# Changing a minibinder against an Ancylostoma DRBM domain-containing protein

The target is a DRBM domain-containing protein from Ancylostoma.

Target sequence: MEMLGSFEATSASKHPVSVVMELCAKRKWPLPTFLSHESGPPNAREFKCTAIVNGVEYKSNVVSRSKKDAKALACQIVLRSLGPVPRDPSLPVVI

Starting binder sequence: SAEAIRLFYRIRRILSEMEQRVMREFAAESGAPSKEQVRLYERIDNIFDDMHDRLNRIAERALQ

Predicted complex (target, then binder):
Amino acid sequence: MEMLGSFEATSASKHPVSVVMELCAKRKWPLPTFLSHESGPPNAREFKCTAIVNGVEYKSNVVSRSKKDAKALACQIVLRSLGPVPRDPSLPVVI
Amino acid sequence: SAEAIRLFYRIRRILSEMEQRVMREFAAESGAPSKEQVRLYERIDNIFDDMHDRLNRIAERALQ
């Protein structure tokens, strides 16, 4: 009963990055830009990513173990901000 | 070794810089992207992400 499992990009065949790219195409926005930052020792690299979508920055404060995961987290924030949660202009750009 | 560590950092930096330049070519296209551009962007982005992940795992094992 501990499986909260299906929240992660529940379009089972689609990665959050793919969903954001499709959203940009539908809304006639430029393709997203991703700014990655890595830090830490070589055997414990940490990644963060900022997604820039339609001129708005979405930054995850959660450190990830891979660049791909960091990018996916940033895209999940984009989808949360634009999808089921109404777009609120007062929401801060995560930096 | 310190030399191997520096080499891995340089390789990752080169890869990240090349990725940024390639992805900016997609952003340089004016207007809304076509479906073909979106598919190409996604495939290339996935290739770069996979390369980053593989390099990082190699560094984790080789540099312990």

All structures and binding effects described here are computational predictions, not experimental measurements.

## 1. Leu63Ile

Leu63Ile is predicted to make the binder neither tighter nor looser than the parent sequence, meaning the best design so far, which here is the starting one. Leu63, at the end of the binder's second helix, rests against Pro42 in a target loop. Isoleucine, equally nonpolar and similar in size, does the same. The parent sequence stays.

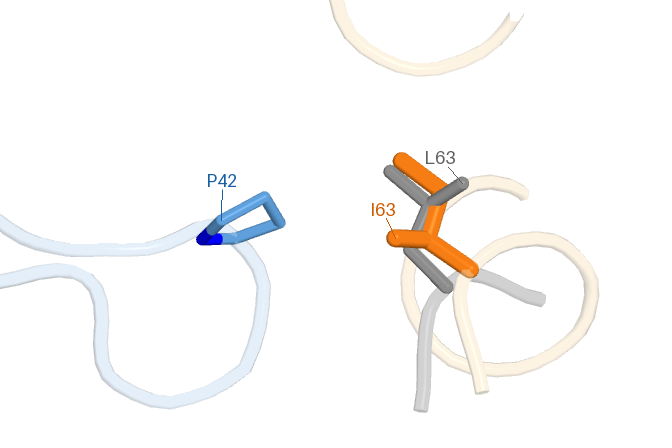
Leu63Ile beside target Pro42, with the old side chain in gray, the new one in orange and the target's residues in blue. Each close-up shows one of several predicted models, with close polar atoms joined by dashes; only those that persist from model to model count as bonds in the text.

## 2. Glu42Lys

The predicted binding call for Glu42Lys is a gain. In the binder's second helix, Glu42 lies against target Ser18 and Met21 and hydrogen-bonds to the serine. Lysine still lies against these residues and also reaches target Glu22, forming a salt bridge. Offering that acidic side chain an opposite charge plausibly outweighs the loss of the hydrogen bond and of binder Val38's contact with Met21. This mutant becomes the parent sequence.

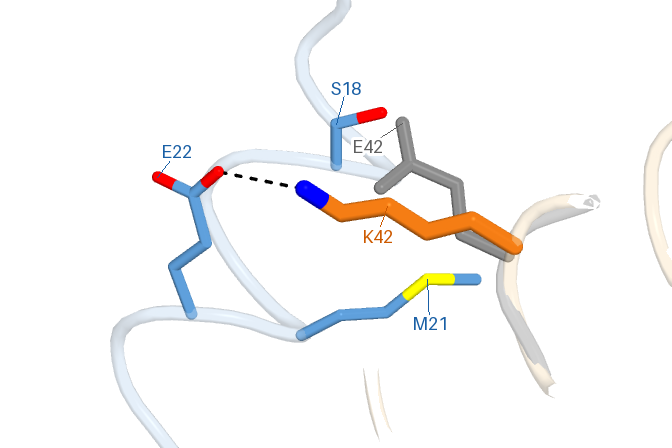
Glu42Lys with target Ser18, Met21 and Glu22.

## 3. Glu19Ala/Lys42Leu

For Glu19Ala/Lys42Leu, we'd expect weaker binding than the parent sequence's. Alanine removes the salt bridge from Glu19, in the binder's first helix, to target Lys67. Leucine at 42 fits against target Val17, Ser18 and Met21 but cannot pair with Glu22. Other contacts rearrange: binder Asp50 gains a salt bridge to target Lys68, while binder His52 loses its hydrogen bond to Lys67. Each change removes a charge pair, so either could be responsible. Neither is kept.

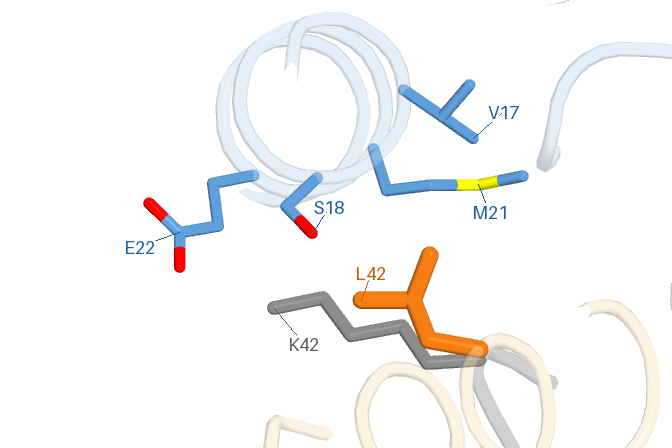
Lys42Leu with target Val17, Ser18, Met21 and Glu22.

## 4. Arg12Tyr

Once Arg12Tyr is introduced, the modelled interaction strengthens greatly. Arg12, in the binder's first helix, forms a salt bridge with target Glu38 but also presses against the like-charged target Arg45. Tyrosine gives up the bridge, lies against Arg45 and target Pro42, and hydrogen-bonds to the proline's backbone. Relief of repulsion and a better fit to this loop probably both help.

Elsewhere, binder Glu19 gains a salt bridge to target Lys71, and binder Ala27 and Asn56 meet target Leu31 and Phe47, respectively. Tyr12 joins Lys42 in the parent sequence.

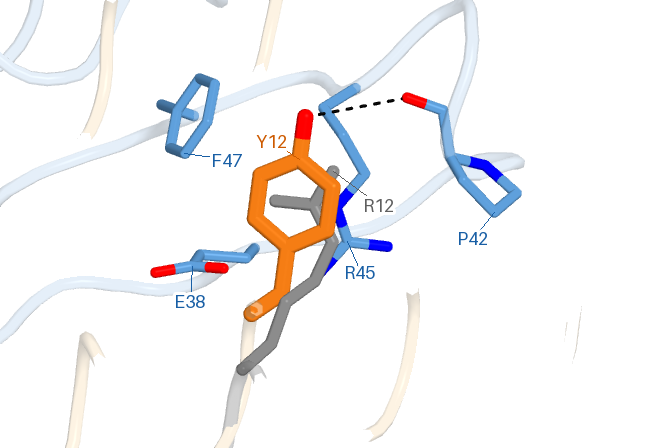
Arg12Tyr with target Glu38, Pro42, Arg45 and Phe47.

## 5. His52Asp

The His52Asp mutant is predicted to bind less strongly. His52, in the binder's second helix, sits against target Lys67, and aspartate adds a salt bridge to that lysine. However, binder Tyr12 moves toward target Glu38, losing its hydrogen bond and its packing with target Pro42 and Arg45. An attractive local charge pair seems to be a poor trade for disturbing the tyrosine. His52 stays.

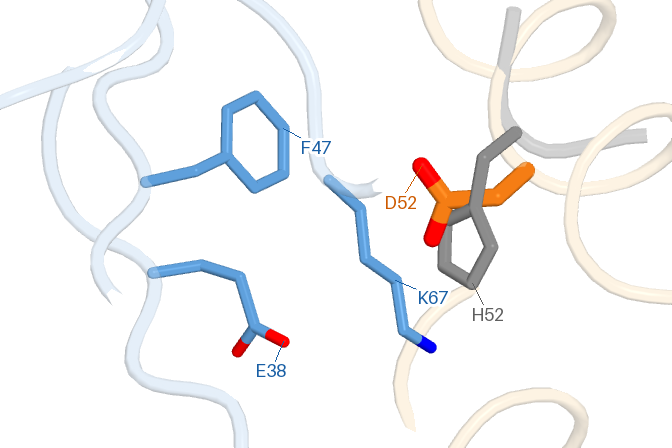
His52Asp with target Glu38, Phe47 and Lys67.

## 6. Tyr9Asp

Set against the parent sequence, Tyr9Asp is predicted to be an equivalent binder. Tyr9, in the binder's first helix, touches target Pro42, whereas aspartate forms a salt bridge with target Arg45. One kind of contact apparently compensates for the other. Tyr9 is retained.

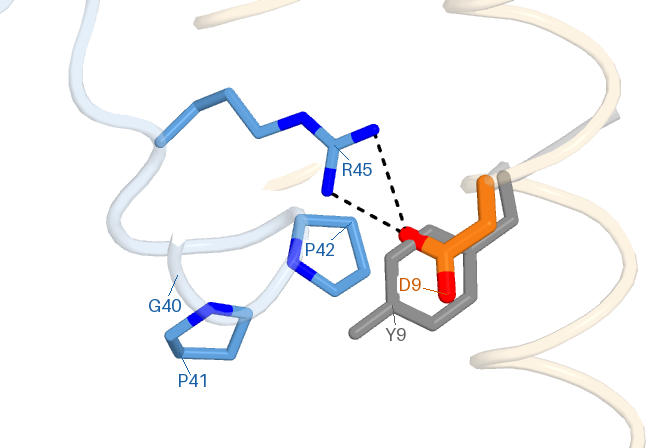
Tyr9Asp with target Gly40, Pro41, Pro42 and Arg45.

## 7. Tyr12Trp/Pro33Ala

Tyr12Trp/Pro33Ala is expected to make the binder much looser. Tryptophan, larger and without a hydroxyl, settles against target Glu38 and Phe47, abandoning the tyrosine's hold on Pro42 and Arg45. In the loop between the binder's helices, Ala33 keeps the proline's contact with target Leu31 but not with Ala25. Nearby, binder Ala27 and Ala32 also lose their target contacts. With both ends of the interface altered, the loss cannot be assigned to one change. Both are dropped.

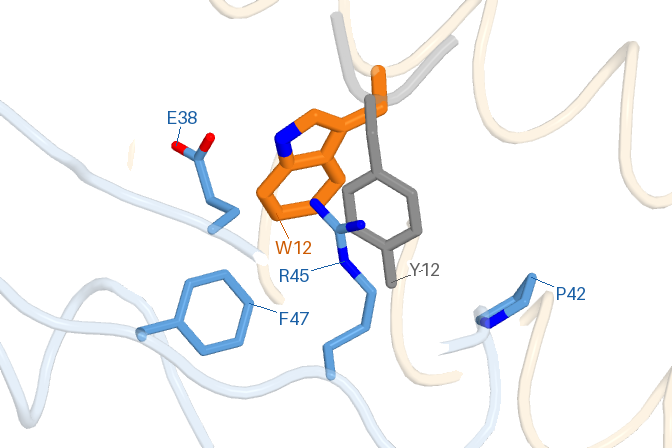
Tyr12Trp with target Glu38, Pro42, Arg45 and Phe47.

## 8. Ala32Met/Ala59Asn

The computed binding call for Ala32Met/Ala59Asn is a large loss. In the binder's loop, methionine touches target Lys28 just as alanine does. In the second helix, Asn59 preserves alanine's contact with target Pro42 and adds a hydrogen bond to its backbone. Meanwhile, binder Tyr12 loses its own bond to that backbone, along with its packing on Pro42 and Arg45. Asparagine may be competing with the tyrosine, although an effect of Met32 cannot be excluded. Both alanines stay.

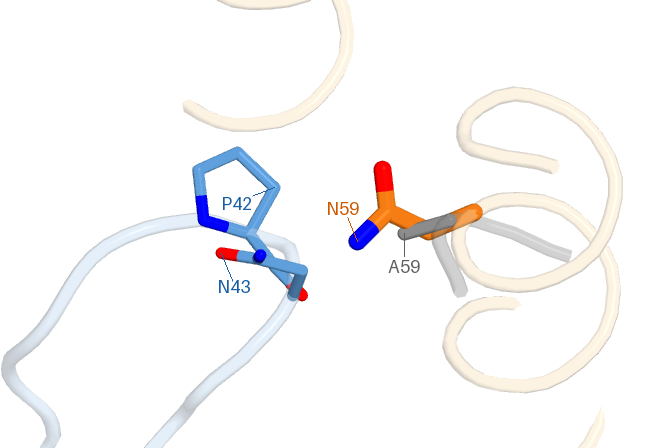
Ala59Asn with target Pro42 and Asn43.

## 9. Pro33Phe

For Pro33Phe, we'd expect binding to be much weaker than the parent sequence's. Like alanine before it, phenylalanine at this binder loop position reaches target Leu31 but loses Ala25. The effects spread: binder Phe26 leaves Leu31, Glu19 loses its bridge to target Lys71, and Tyr12 loses its hydrogen bond. Since neither a smaller nor a larger side chain reproduces proline's contacts, its rigid ring may be shaping the loop. Pro33 stays.

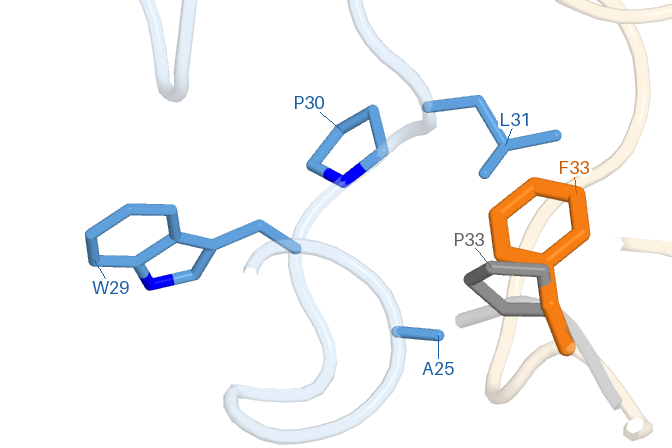
Pro33Phe with target Ala25, Trp29, Pro30 and Leu31.

## 10. Arg24Thr/Asp45Asn

With Arg24Thr/Asp45Asn introduced, the interaction is predicted to strengthen. Arg24, in the binder's first helix, only grazes the target strand at Thr33, Phe34 and Leu35, and threonine just brushes Thr33. In the second helix, Asn45 keeps aspartate's contact with target Met21 and replaces its salt bridge to target Lys71 with a hydrogen bond. A neutral amide may be easier to bury beside methionine, but the contacts do not clearly explain the gain, and neither change is tested alone. Both enter the parent sequence.

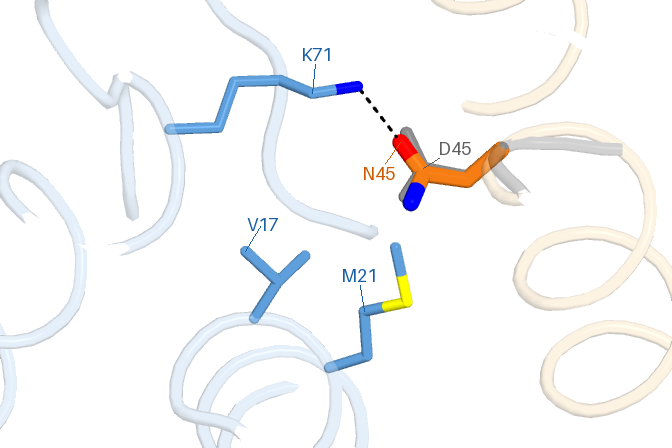
Asp45Asn with target Val17, Met21 and Lys71.

## 11. Ile5Val/Asn56Asp

The Ile5Val/Asn56Asp mutant is expected to bind less strongly. Valine, early in the binder's first helix, preserves isoleucine's contact with target Pro42. Asn56, in the second helix, lies against target Phe47 and hydrogen-bonds to the backbone of target Arg65, whereas aspartate makes only glancing contact there. Binder Tyr9 also loses touch with target Arg45. Aspartate lacks the amide's hydrogen-bond donor, making it the likelier cause, though valine may contribute. Neither change is kept.

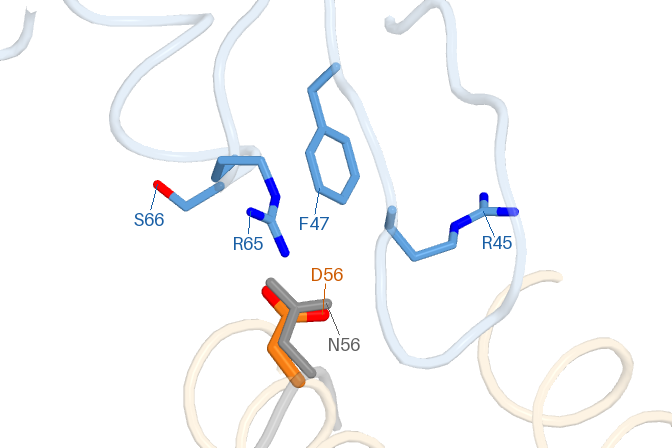
Asn56Asp with target Arg45, Phe47, Arg65 and Ser66.

## 12. Glu19Pro/Phe26Ala

Compared with the parent sequence, Glu19Pro/Phe26Ala is a far weaker binder in the predictions. Both changes fall in the binder's first helix. Pro19 loses the salt bridges to target Lys67 and Lys71, and Ala26 no longer reaches target Leu31. The binder shifts position: its Ile5, Phe8 and Tyr9 leave target Pro42, while its Tyr9 and Arg13 engage target Glu38. Proline's tendency to break helices may compound the lost contacts. Both changes are dropped.

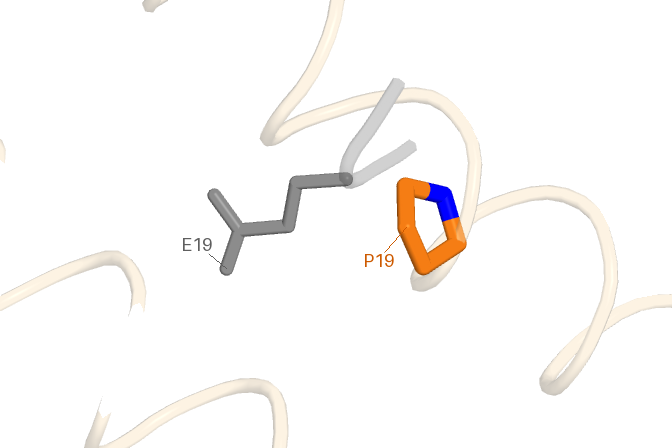
Glu19Pro, with the parent binder overlaid on the mutant's pose and no target residue near enough to draw.

## 13. Leu40Glu

Leu40Glu is predicted to leave the binder neither tighter nor looser. At this position in the binder's second helix, neither side chain makes lasting contact with the target, which may be why even a swap from nonpolar to charged is tolerated. Leu40 stays.

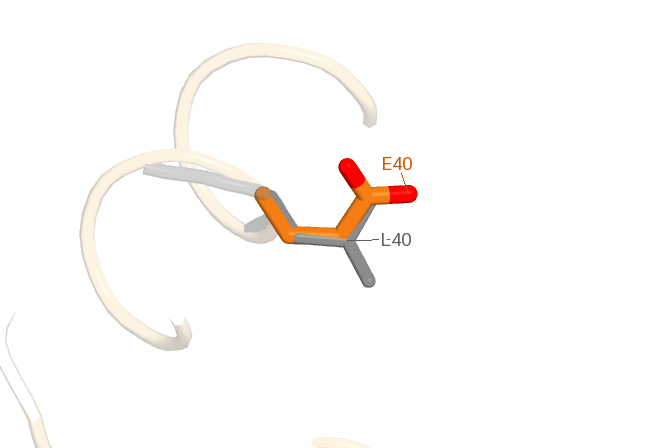
Leu40Glu, with no target residue near enough to draw.

## 14. Gly31Pro

The predicted binding call for Gly31Pro is no change. Gly31, in the binder's loop, only skims target Trp29, Pro30 and Leu31, and proline makes no stable contact. Binder Ala27 and Ala32 lose their contacts with target Leu31 and Lys28, suggesting that these small contacts contribute little. The parent sequence keeps glycine.

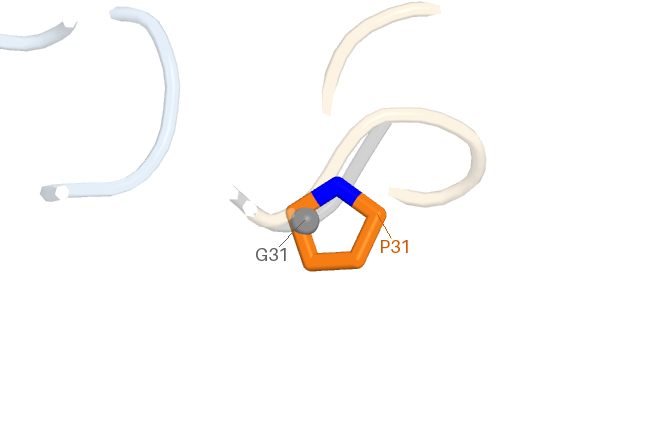
Gly31Pro, shown without target residues because none lies close enough.

## 15. Glu60Asn

For Glu60Asn, we'd expect binding on par with the parent sequence's. Glu60, late in the binder's second helix, rests against target Asn43 and forms a salt bridge with target Arg65. Asparagine keeps only the Asn43 contact. The bridge appears dispensable, perhaps because water competes for charges at the edge of an interface. Glu60 stays.

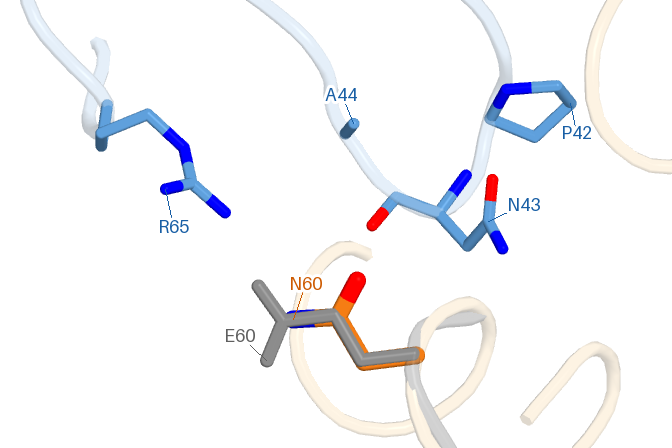
Glu60Asn with target Pro42, Asn43, Ala44 and Arg65.

## 16. Glu60Arg

Once Glu60Arg is introduced, the modelled interaction remains about as strong. Arginine still touches target Asn43 but replaces the salt bridge with a like charge near target Arg65. Binder Tyr9 also picks up target Pro41. Acidic, neutral and basic residues fare alike at binder position 60, so its charge seems unimportant. The parent sequence is unchanged.

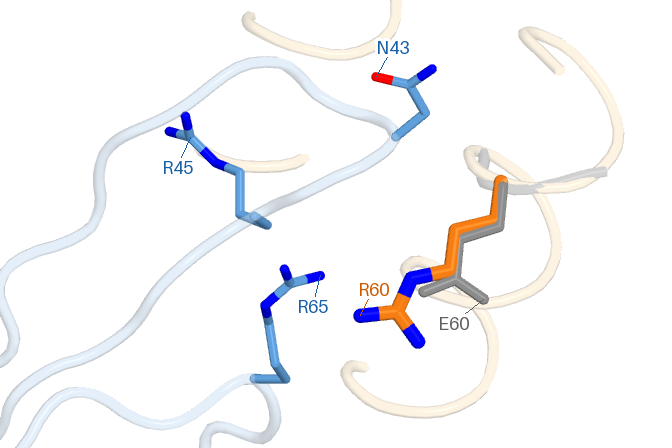
Glu60Arg with target Asn43, Arg45 and Arg65.

## 17. Glu19Arg/Ala59Gly

The Glu19Arg/Ala59Gly mutant is predicted to bind far less strongly. Its position on the target cannot be modelled reliably, so any explanation rests on the parent's contacts. Arginine would put a positive charge where binder Glu19 pairs with target Lys67 and Lys71. Glycine would remove the methyl group that binder Ala59 sets against target Pro42, and could loosen the second helix. Either might be costly, and neither is kept.

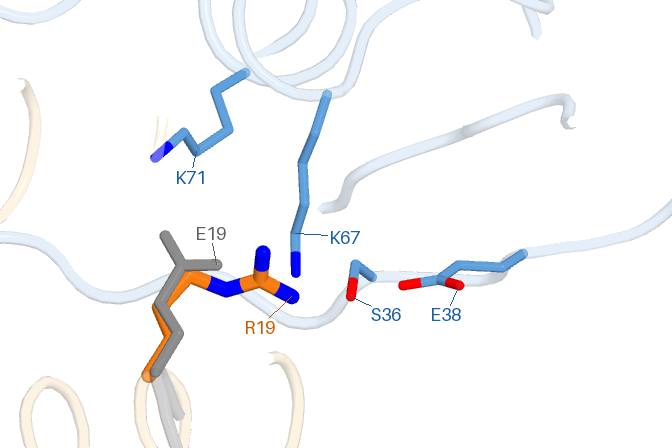
Glu19Arg, with the mutant overlaid on the parent's pose beside target Ser36, Glu38, Lys67 and Lys71.

## 18. Tyr9Ile/Glu19Leu

Set against the parent sequence, Tyr9Ile/Glu19Leu is expected to be a much weaker binder. Neither new side chain in the binder's first helix holds a target contact: Ile9 loses Pro42 and Arg45, and Leu19 loses Lys67 and Lys71. Binder Ile5 and Phe8 also leave Pro42, and Tyr12 loses its hydrogen bond. Binder Asp49 now pairs with Lys67, apparently without making up the difference. The earlier tolerance of Asp9 casts suspicion on Leu19, but isoleucine cannot pair with Arg45 as aspartate does, so both may matter. Neither is kept.

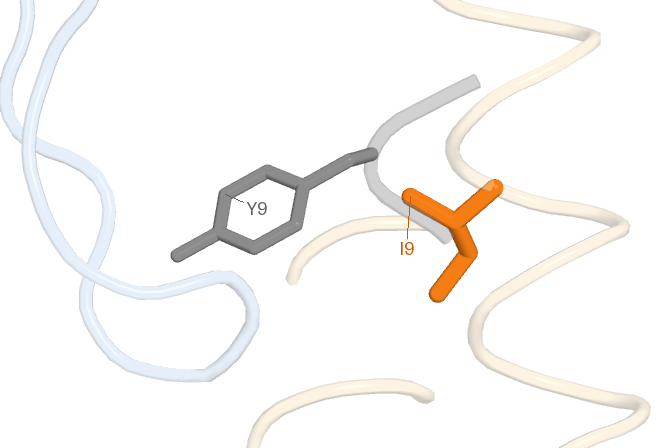
Tyr9Ile, with the parent binder overlaid on the mutant's pose and no target residue near enough to draw.

## The final design

The best design overall is mutant 10, which carries Arg12Tyr/Arg24Thr/Glu42Lys/Asp45Asn. It is predicted to bind far more strongly than the starting design, and its interface is modelled with confidence.

Final binder sequence: SAEAIRLFYRIYRILSEMEQRVMTEFAAESGAPSKEQVRLYKRINNIFDDMHDRLNRIAERALQ

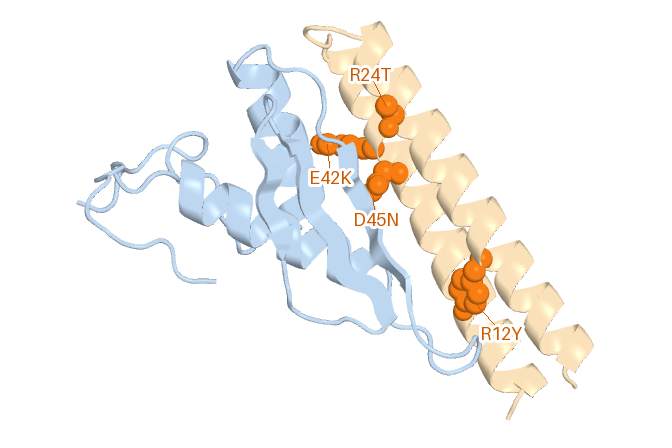
The final complex, with the target in pale blue, the binder in pale orange and side chains that differ from the start as orange spheres.

## What the predictions favor for this target

At the target's Pro42 and Arg45 loop, the predictions favor tyrosine at binder position 12, offering a neutral ring and a backbone hydrogen bond. Binder Ile5, Phe8, Tyr9, Ala59 and Leu63 also surround Pro42. Nearby, the amide of binder Asn56 suits target Phe47 and the Arg65 backbone.

At target Lys67 and Lys71, they favor glutamate at binder position 19. Every mutant replacing it fares worse, although each carries another change too. More acid is not automatically better: histidine is preferred to aspartate at 52, and neutral Asn45 is favored when introduced with Thr24.

Along the target helix bearing Ser18, Met21 and Glu22, they favor lysine at binder position 42, whose long chain packs while its charge pairs with Glu22. Around target Ala25 and Leu31, they favor proline at binder position 33. Binder Phe26 and Tyr41 add aromatic contacts with Leu31, though neither is tested alone.

Binder positions 9, 31, 40, 60 and 63 tolerate the single changes tried. The predictions argue against arginine at 12 beside target Arg45, against replacing binder Glu19 or Pro33, and against gaining a polar contact at the cost of displacing Tyr12.